# Mutating a minibinder against a DUF7736 domain-containing protein

The target is a DUF7736 domain-containing protein.

Target sequence: MSEEMTQMPFETHGVLSATTGILMGDILALYHVVSYLLDRPAYTHELVHYGKGVRAALLTCHPELPSEATSENWKQVRDREIQKWGDTMELDPALKGVLADDKDPVSTLREMGFGGAVITVDLKLS

Starting binder: MKFLKKDKKILFGLEEVLKGLSKEQKKILLKQFKILFEKAKEEIEKKLKKNPNAQFVTIRPSN

Structure prediction before any mutation:
């Protein structure tokens, strides 16, 4: 089984949302990037919890990607990078599961300081 | 869905991610969550009946 067959292209704006911290498009693209680094589907709060680790890992493997964007210039950053990489791009295979851990997703929410009752929802998109 | 109407607090802990976002970006994010919540509406409602005091809903999309 080839690892190349499990790597799917990522929407470039989703990668940029992860490297800059500025949401640049459909949030499902961000879920896709974070899930790749976790090697499992991510929950909503995990986008926040792992945000710094995801950004650091992406910039380590792809140092040419922008690390910053502002509320004023993010569309220019997005469009520039799409011109450079296309609407989709590949991520370094070394990133797959690079942040994987055994943590229960609810326990990570508690670590973030949220002590109330939580509903988890598994949403099949297709 | 009542949880989406509590504008002062974001139920998903996304306030930290939303820091520094423009009004336009917050609007985009809220639209995206509304779409996700509509897709998950039946499961959310079922689980809310069993746990009506829930303060957070977290969604795991997958194919």
């Amino acid at each position: 089984m080839s690892e190349e067959m499990t790597q799917m292209p990522f929407e470039t704006h989703g990668v940029l949302s992860a490297t800059t911290g500025i949401l640049m498009g459909d949030i499902l693209a961000l879920y896709h990037v974070v899930s790749y680094l976790l090697d499992r589907p991510a929950y909503t709060h995990e986008l926040v919890h792992y945000g710094k680790g995801v950004r650091a890992a992406l910039l380590t493997c792809h140092p040419e990607l922008p690390s910053e964007a502002t509320s004023e210039n993010w569309k220019q950053v997005r469009d520039r990078e799409i011109q450079k990489w296309g609407d989709t791009m590949e991520l370094d295979p070394a990133l797959k599961g690079v942040l994987a851990d055994d943590k229960d997703p609810v326990s990570t929410l508690r670590e973030m300081g949220f002590g109330g009752a939580v509903i988890t929802v598994d949403l099949k998109l297709s | 869905m009542k949880f989406l109407k509590k504008d002062k607090k974001i139920l998903f802990g996304l306030e930290e991610v939303l820091k520094g976002l423009s009004k336009e970006q917050k609007k985009i994010l809220l639209k995206q969550f509304k779409i996700l919540f509509e897709k998950a509406k039946e499961e959310i409602e079922k689980k809310l009946k069993k746990n009506p005091n829930a303060q957070f809903v977290t969604i795991r999309p997958s194919n």

All structures and binding changes described here are computational predictions, not experimental observations.

## F56→W/R60→K

On the binder's strand, F56 rests against target F114 and V118, while R60 touches target P41, hydrogen-bonds to Y43 and forms a salt bridge with D122. The mutant is predicted to engage the target about as strongly as the parent sequence, the best design so far, so neither mutation is kept.

W56 reaches target L109, while K60 gives up the side-chain hydrogen bond and salt bridge. A gain may offset a loss, or both may be minor.

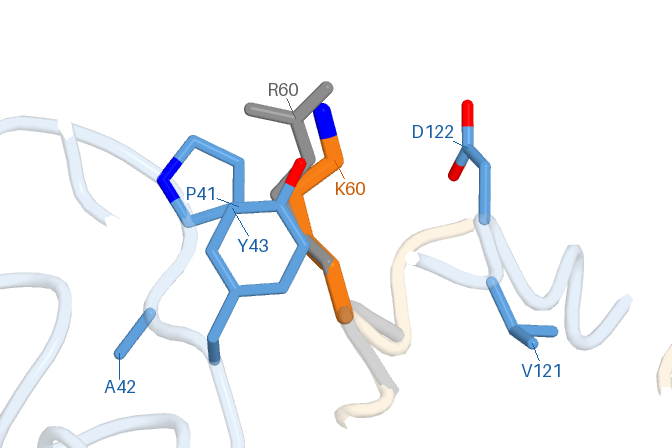
R60→K, with the old side chain in gray, the new one in orange, and target P41, A42, Y43, V121 and D122 in blue. Throughout, dashed lines are the polar contacts of just the one model drawn; the text goes by what most predictions agree on, which may be fewer bonds.

## S22→N

Binder S22 sits in a loop and makes no lasting contact with the target. The prediction for S22→N is a roughly neutral change, and serine stays. Asparagine only grazes target S71, probably too lightly to matter.

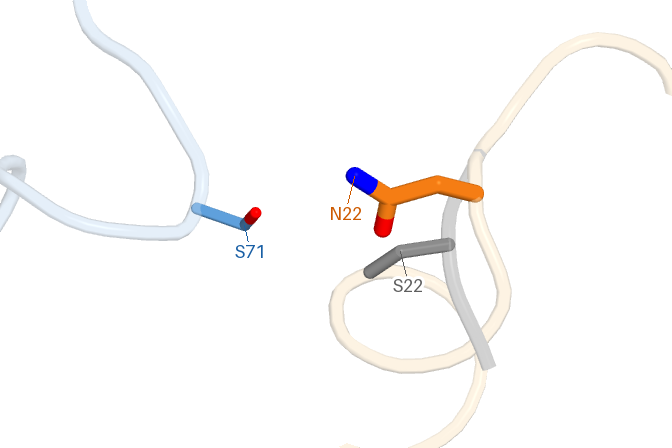
S22→N near target S71, with the old binder overlaid on the new pose.

## E24→I/K47→Y

In the binder's second helix, E24 has no steady partner, while K47 lies against target I119 and hydrogen-bonds to the T120 backbone. Compared with the parent sequence, this pair produces looser predicted binding and is dropped.

I24 merely brushes target S71. Y47 still meets target I119 but loses the hydrogen bond, a plausible cost, though neither mutation is tested alone.

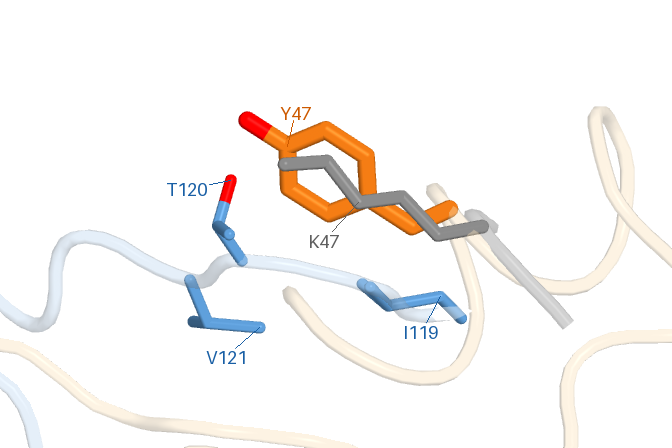
K47→Y beside target I119, T120 and V121.

## F12→E/V57→A

Binder F12, in the first helix, has no persistent target contact, and V57, on the strand, touches target I119. These mutations are expected to strengthen the complex greatly, and both enter the parent sequence.

E12 also lacks a partner, and A57 still touches target I119. The gains appear elsewhere: binder E16, I44 and F56 meet target F114, V121 and T44, respectively. A smaller residue at 57 may let its neighbors settle closer, or glutamate may suit position 12 better. Their contributions cannot be separated.

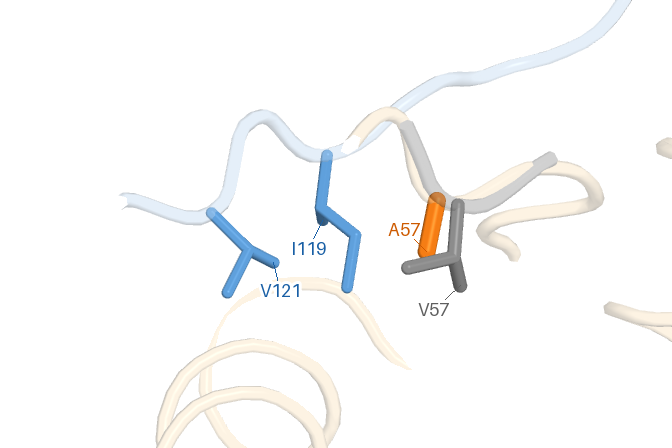
V57→A beside target I119 and V121.

## G13→A/T58→A

Binder G13, in the first helix, skims target F114. On the strand, T58 nestles among target Y43, H45 and T120, hydrogen-bonding to H45 and the T44 backbone. In the model, this mutant underperforms the parent sequence and is set aside.

A13 sits more firmly against target F114, but A58 retains only target Y43 and its backbone pairing. Losing threonine's hydroxyl is a likely cause, although A13 may contribute.

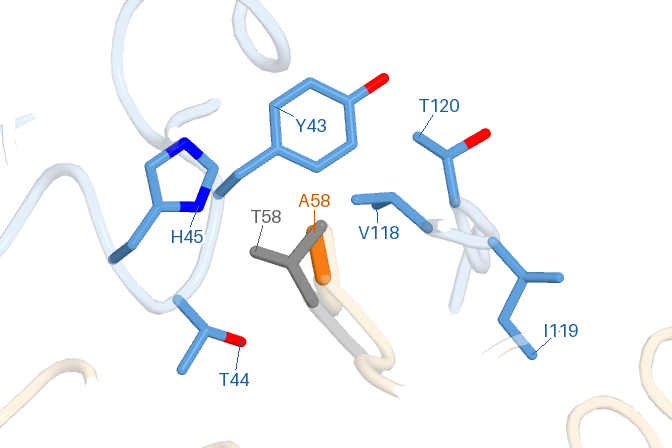
T58→A among target Y43, T44, H45 and T120.

## L48→I/R60→L

Binder L48, in the second helix, leans on target I119, and R60 makes its polar links to target Y43 and D122. L48→I/R60→L is expected to weaken binding sharply and is not kept.

I48 nearly loses target I119, and leucine at 60 cannot make either polar link. Lysine also lacked those links in a roughly neutral mutant, so the cost may come from removing the positive charge, from poorer packing at 48, or both.

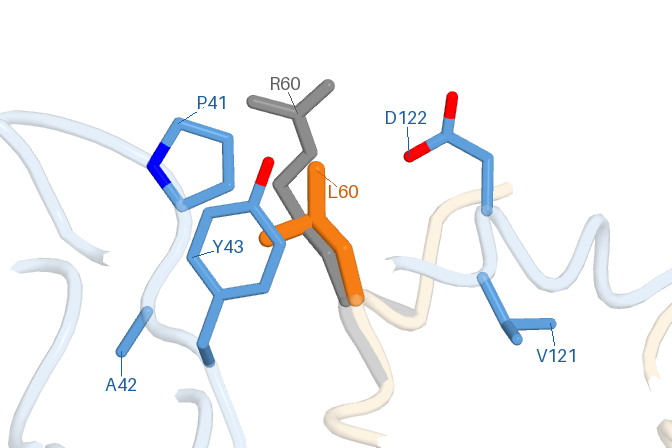
R60→L beside target P41, A42, Y43 and D122.

## I59→Y

Binder I59 sets its side chain against target L123 while its backbone hydrogen-bonds to target Y31 and T44. The tyrosine mutant is predicted to engage the target far less strongly than the parent sequence, so isoleucine stays.

The backbone bonds survive, but the ring shifts to target V121. Binder A40 loses target L123, and binder E43 gains a backbone contact with target D122 that brings two negative charges close. Tyrosine seems too bulky to preserve the local fit.

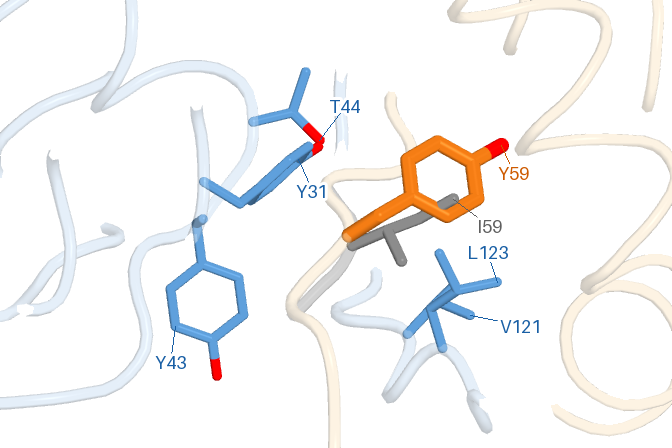
I59→Y among target Y31, T44, V121 and L123.

## F33→E

From the binder's second helix, F33 contacts target I27, Y31, T44 and L47. The computed verdict on F33→E is a large setback, and the mutation is discarded.

Glutamate hydrogen-bonds to target Y31 and T44 but leaves I27 and L47. Those bonds probably cannot repay the cost of moving a charge out of water and into a mostly nonpolar patch.

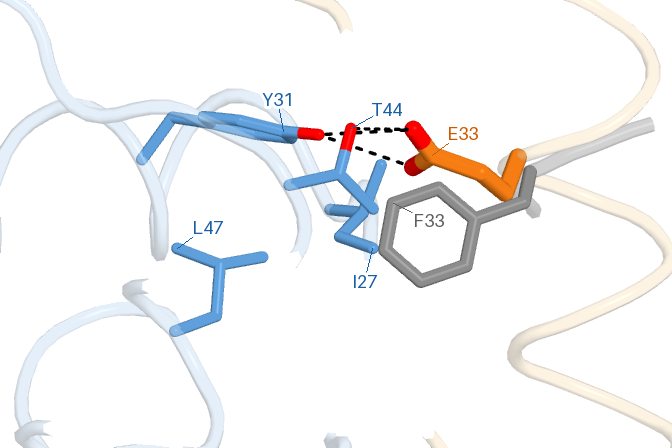
F33→E facing target I27, Y31, T44 and L47.

## K2→S/L29→F

Binder K2, near the chain's start, has no steady contact, and L29, in the second helix, touches target L23. Set against the parent sequence, the pair gives roughly equivalent modelled binding and is not adopted.

S2 remains unengaged. F29 adds target I27, T44 and L47, but binder F33 loses target I27, suggesting that the two rings compete for the same surface.

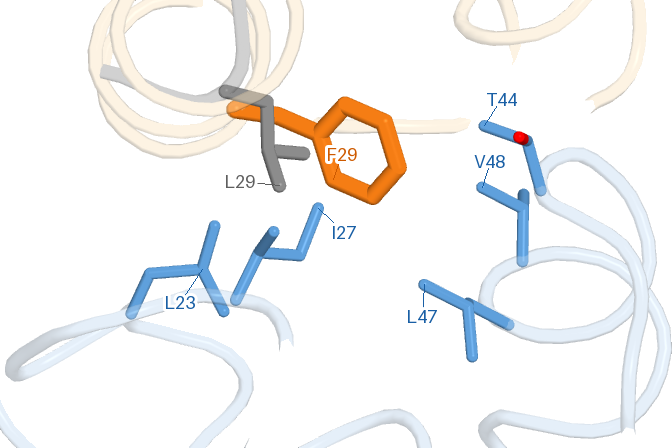
L29→F beside target L23, I27, T44 and L47.

## V17→P

In the parent sequence, V17 of the first helix rests on target H45. V17→P is expected to weaken the complex severely, so valine remains.

Proline meets target V48 and M112 instead, and binder E16 loses target F114. With no backbone amide hydrogen to donate, proline probably distorts the helix.

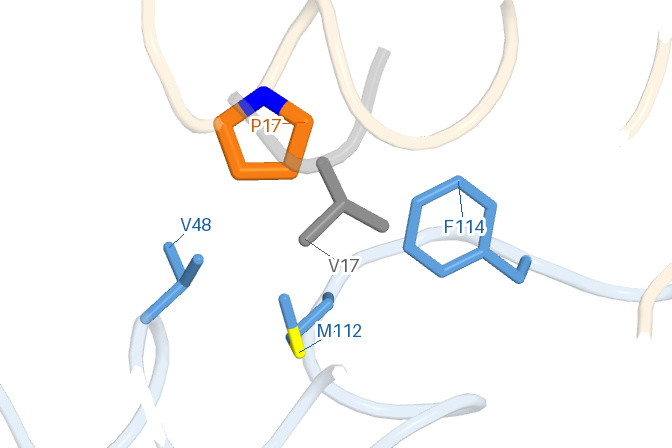
V17→P near target V48, M112 and F114, with the old binder overlaid on the new pose.

## P61→V

Binder P61, late in the strand, tucks against target L28, Y31 and L125. The valine mutant falls short of the parent sequence in predicted binding and is left behind.

Valine keeps all three partners and even adds a backbone hydrogen bond with target A42, so the local contacts do not explain the result. Proline's rigidity may help hold the strand in a favorable shape.

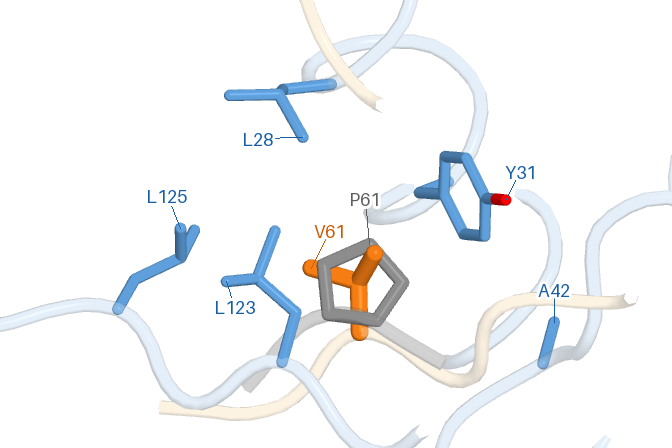
P61→V among target L28, Y31, A42 and L125.

## T58→N/P61→F

Binder T58 hydrogen-bonds to target T44 and H45, while P61 occupies the patch around target Y31. T58→N/P61→F is expected to weaken binding greatly, and the parent sequence stands.

N58 keeps the bond to target H45 but loses the one to T44, along with some packing. F61 adds target L123, while binder L36 loses target Y31 and L123. A poorer polar fit at 58 and crowding at 61 could both contribute.

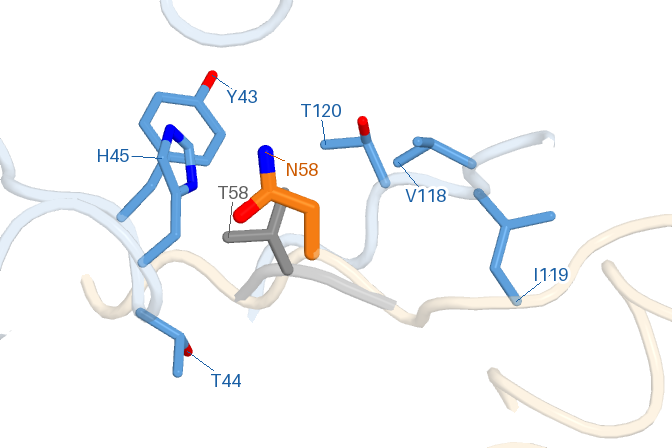
T58→N among target Y43, T44, H45 and T120.

## T58→F

Binder T58 fits between target Y43, H45 and T120, its backbone paired with target I119 and V121. The phenylalanine mutant is computed to engage the target far less strongly than the parent sequence and is rejected.

The model cannot place this mutant reliably, so its contacts are unknown. A large ring with no hydroxyl probably does not fit this small, polar site.

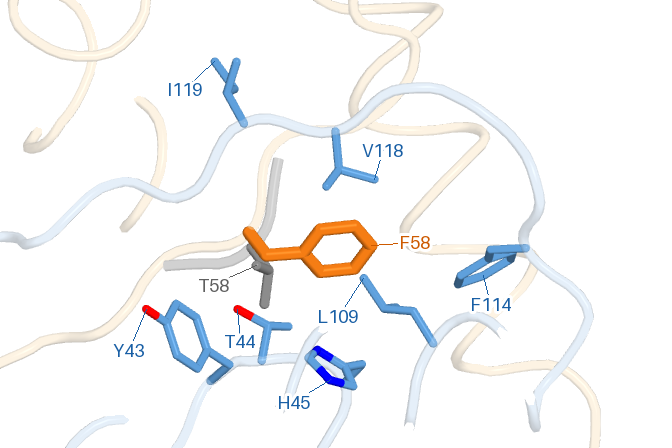
T58→F with target Y43, T44, H45, F114 and V118.

## I28→R

Binder I28, in the second helix, lies against target L23. The prediction for I28→R is an improvement, and the mutation joins the parent sequence.

Arginine keeps that contact, reaches target W74 and hydrogen-bonds to the target L23 backbone, as binder Q25 now does too. Its long stem apparently replaces isoleucine's packing while its polar tip adds an anchor.

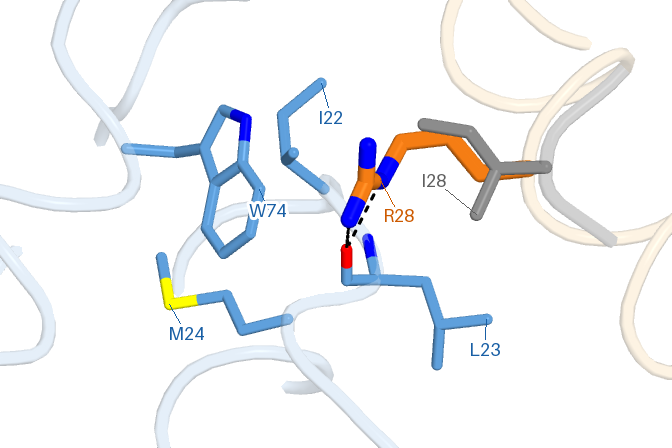
I28→R beside target I22, L23, M24 and W74.

## D7→K/Q55→H

Binder D7, in the first helix, has no stable target contact. Q55, in the loop before the strand, pairs with target A117 through its backbone. Compared with the parent sequence, these mutations produce tighter predicted binding, and both carry forward.

Neither residue gains a partner, though binder E24 now touches target I22 and binder R60 touches target A42. The contacts offer no clear explanation, and neither mutation can take sole credit.

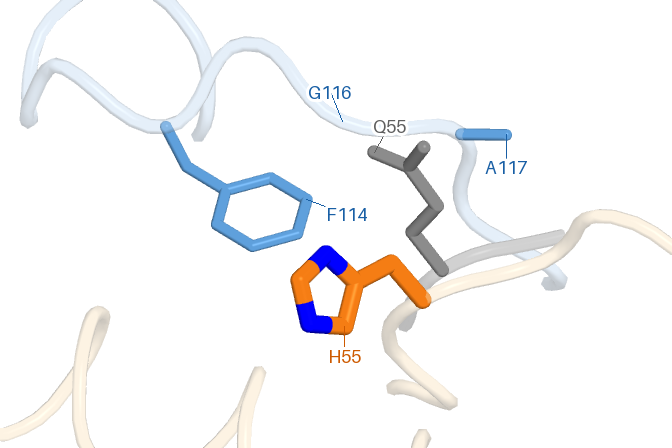
Q55→H near target F114, G116 and A117.

## V17→D/L29→A

Binder V17 touches target H45, and L29 now rests on target I27. This pair is expected to weaken the complex substantially and is dropped.

D17 moves to target M112 and F114, A29 only grazes target L23, and binder L21 loses target V48. A charge among nonpolar neighbors and the gap left by leucine are both plausible penalties.

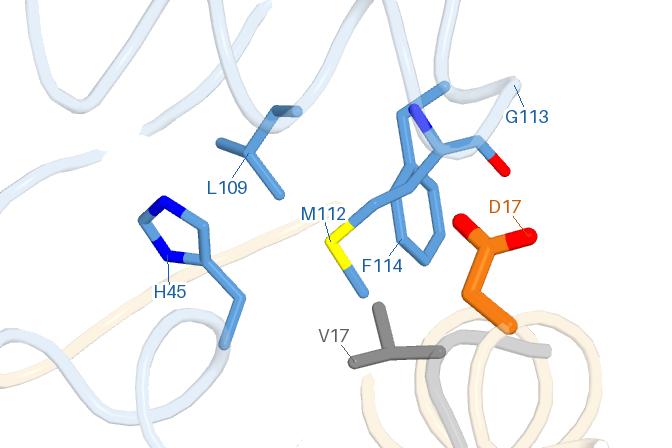
V17→D near target H45, M112 and F114.

## L21→V/K47→Y

Binder L21, in the loop between the helices, contacts target V48, while K47 touches target I119 and bonds to the T120 backbone. In predicted binding, the mutant trails the parent sequence, which is retained.

V21 still reaches target V48, but Y47 again loses the hydrogen bond. That loss is shared by both mutants carrying K47→Y, making it a likely, though unproven, cause.

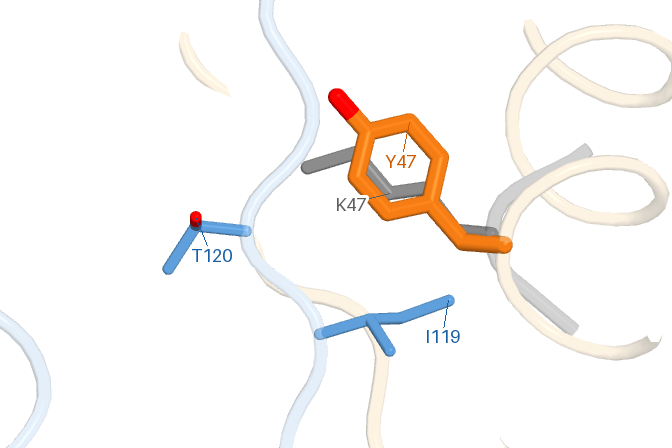
K47→Y beside target I119 and T120.

## The final design

The best design carries D7→K/F12→E/I28→R/Q55→H/V57→A. It is predicted to bind far better than the starting binder, and its interface is modelled with confidence.

Final binder: MKFLKKKKKILEGLEEVLKGLSKEQKKRLLKQFKILFEKAKEEIEKKLKKNPNAHFATIRPSN

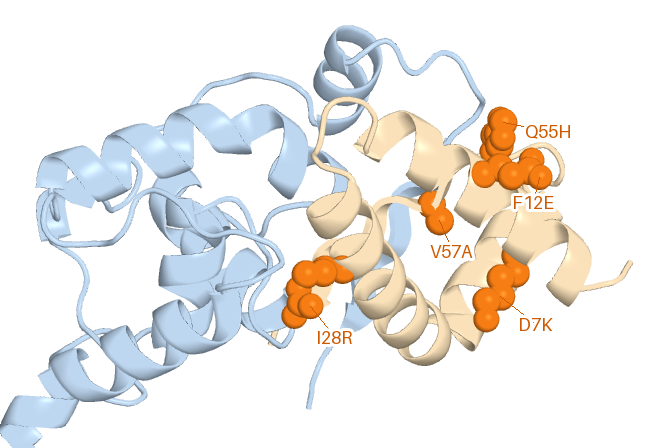
The final complex, with the target in pale blue, the binder in pale orange and side chains that differ from the start as orange spheres.

## What this target wants from a binder

The predictions favor a binder whose residues 55 to 62 pair, backbone to backbone, along target A117 to L125. The preferred strand has an aromatic residue at 56, a small hydrogen-bonding threonine at 58, isoleucine at 59 and proline at 61. Paired mutations also hint at a small residue at 57 and a positive charge at 60, near target D122.

Around the strand, the predictions favor nonpolar side chains at binder positions 17, 29 and 33, with arginine at 28 and probably lysine at 47 reaching the target backbone. They disfavor bulky rings at 58 and 59, proline at 17 in the first helix, and acidic residues in place of the nonpolar contacts. Extra contacts alone are a poor guide, since several mutants gain them without any improvement in predicted binding.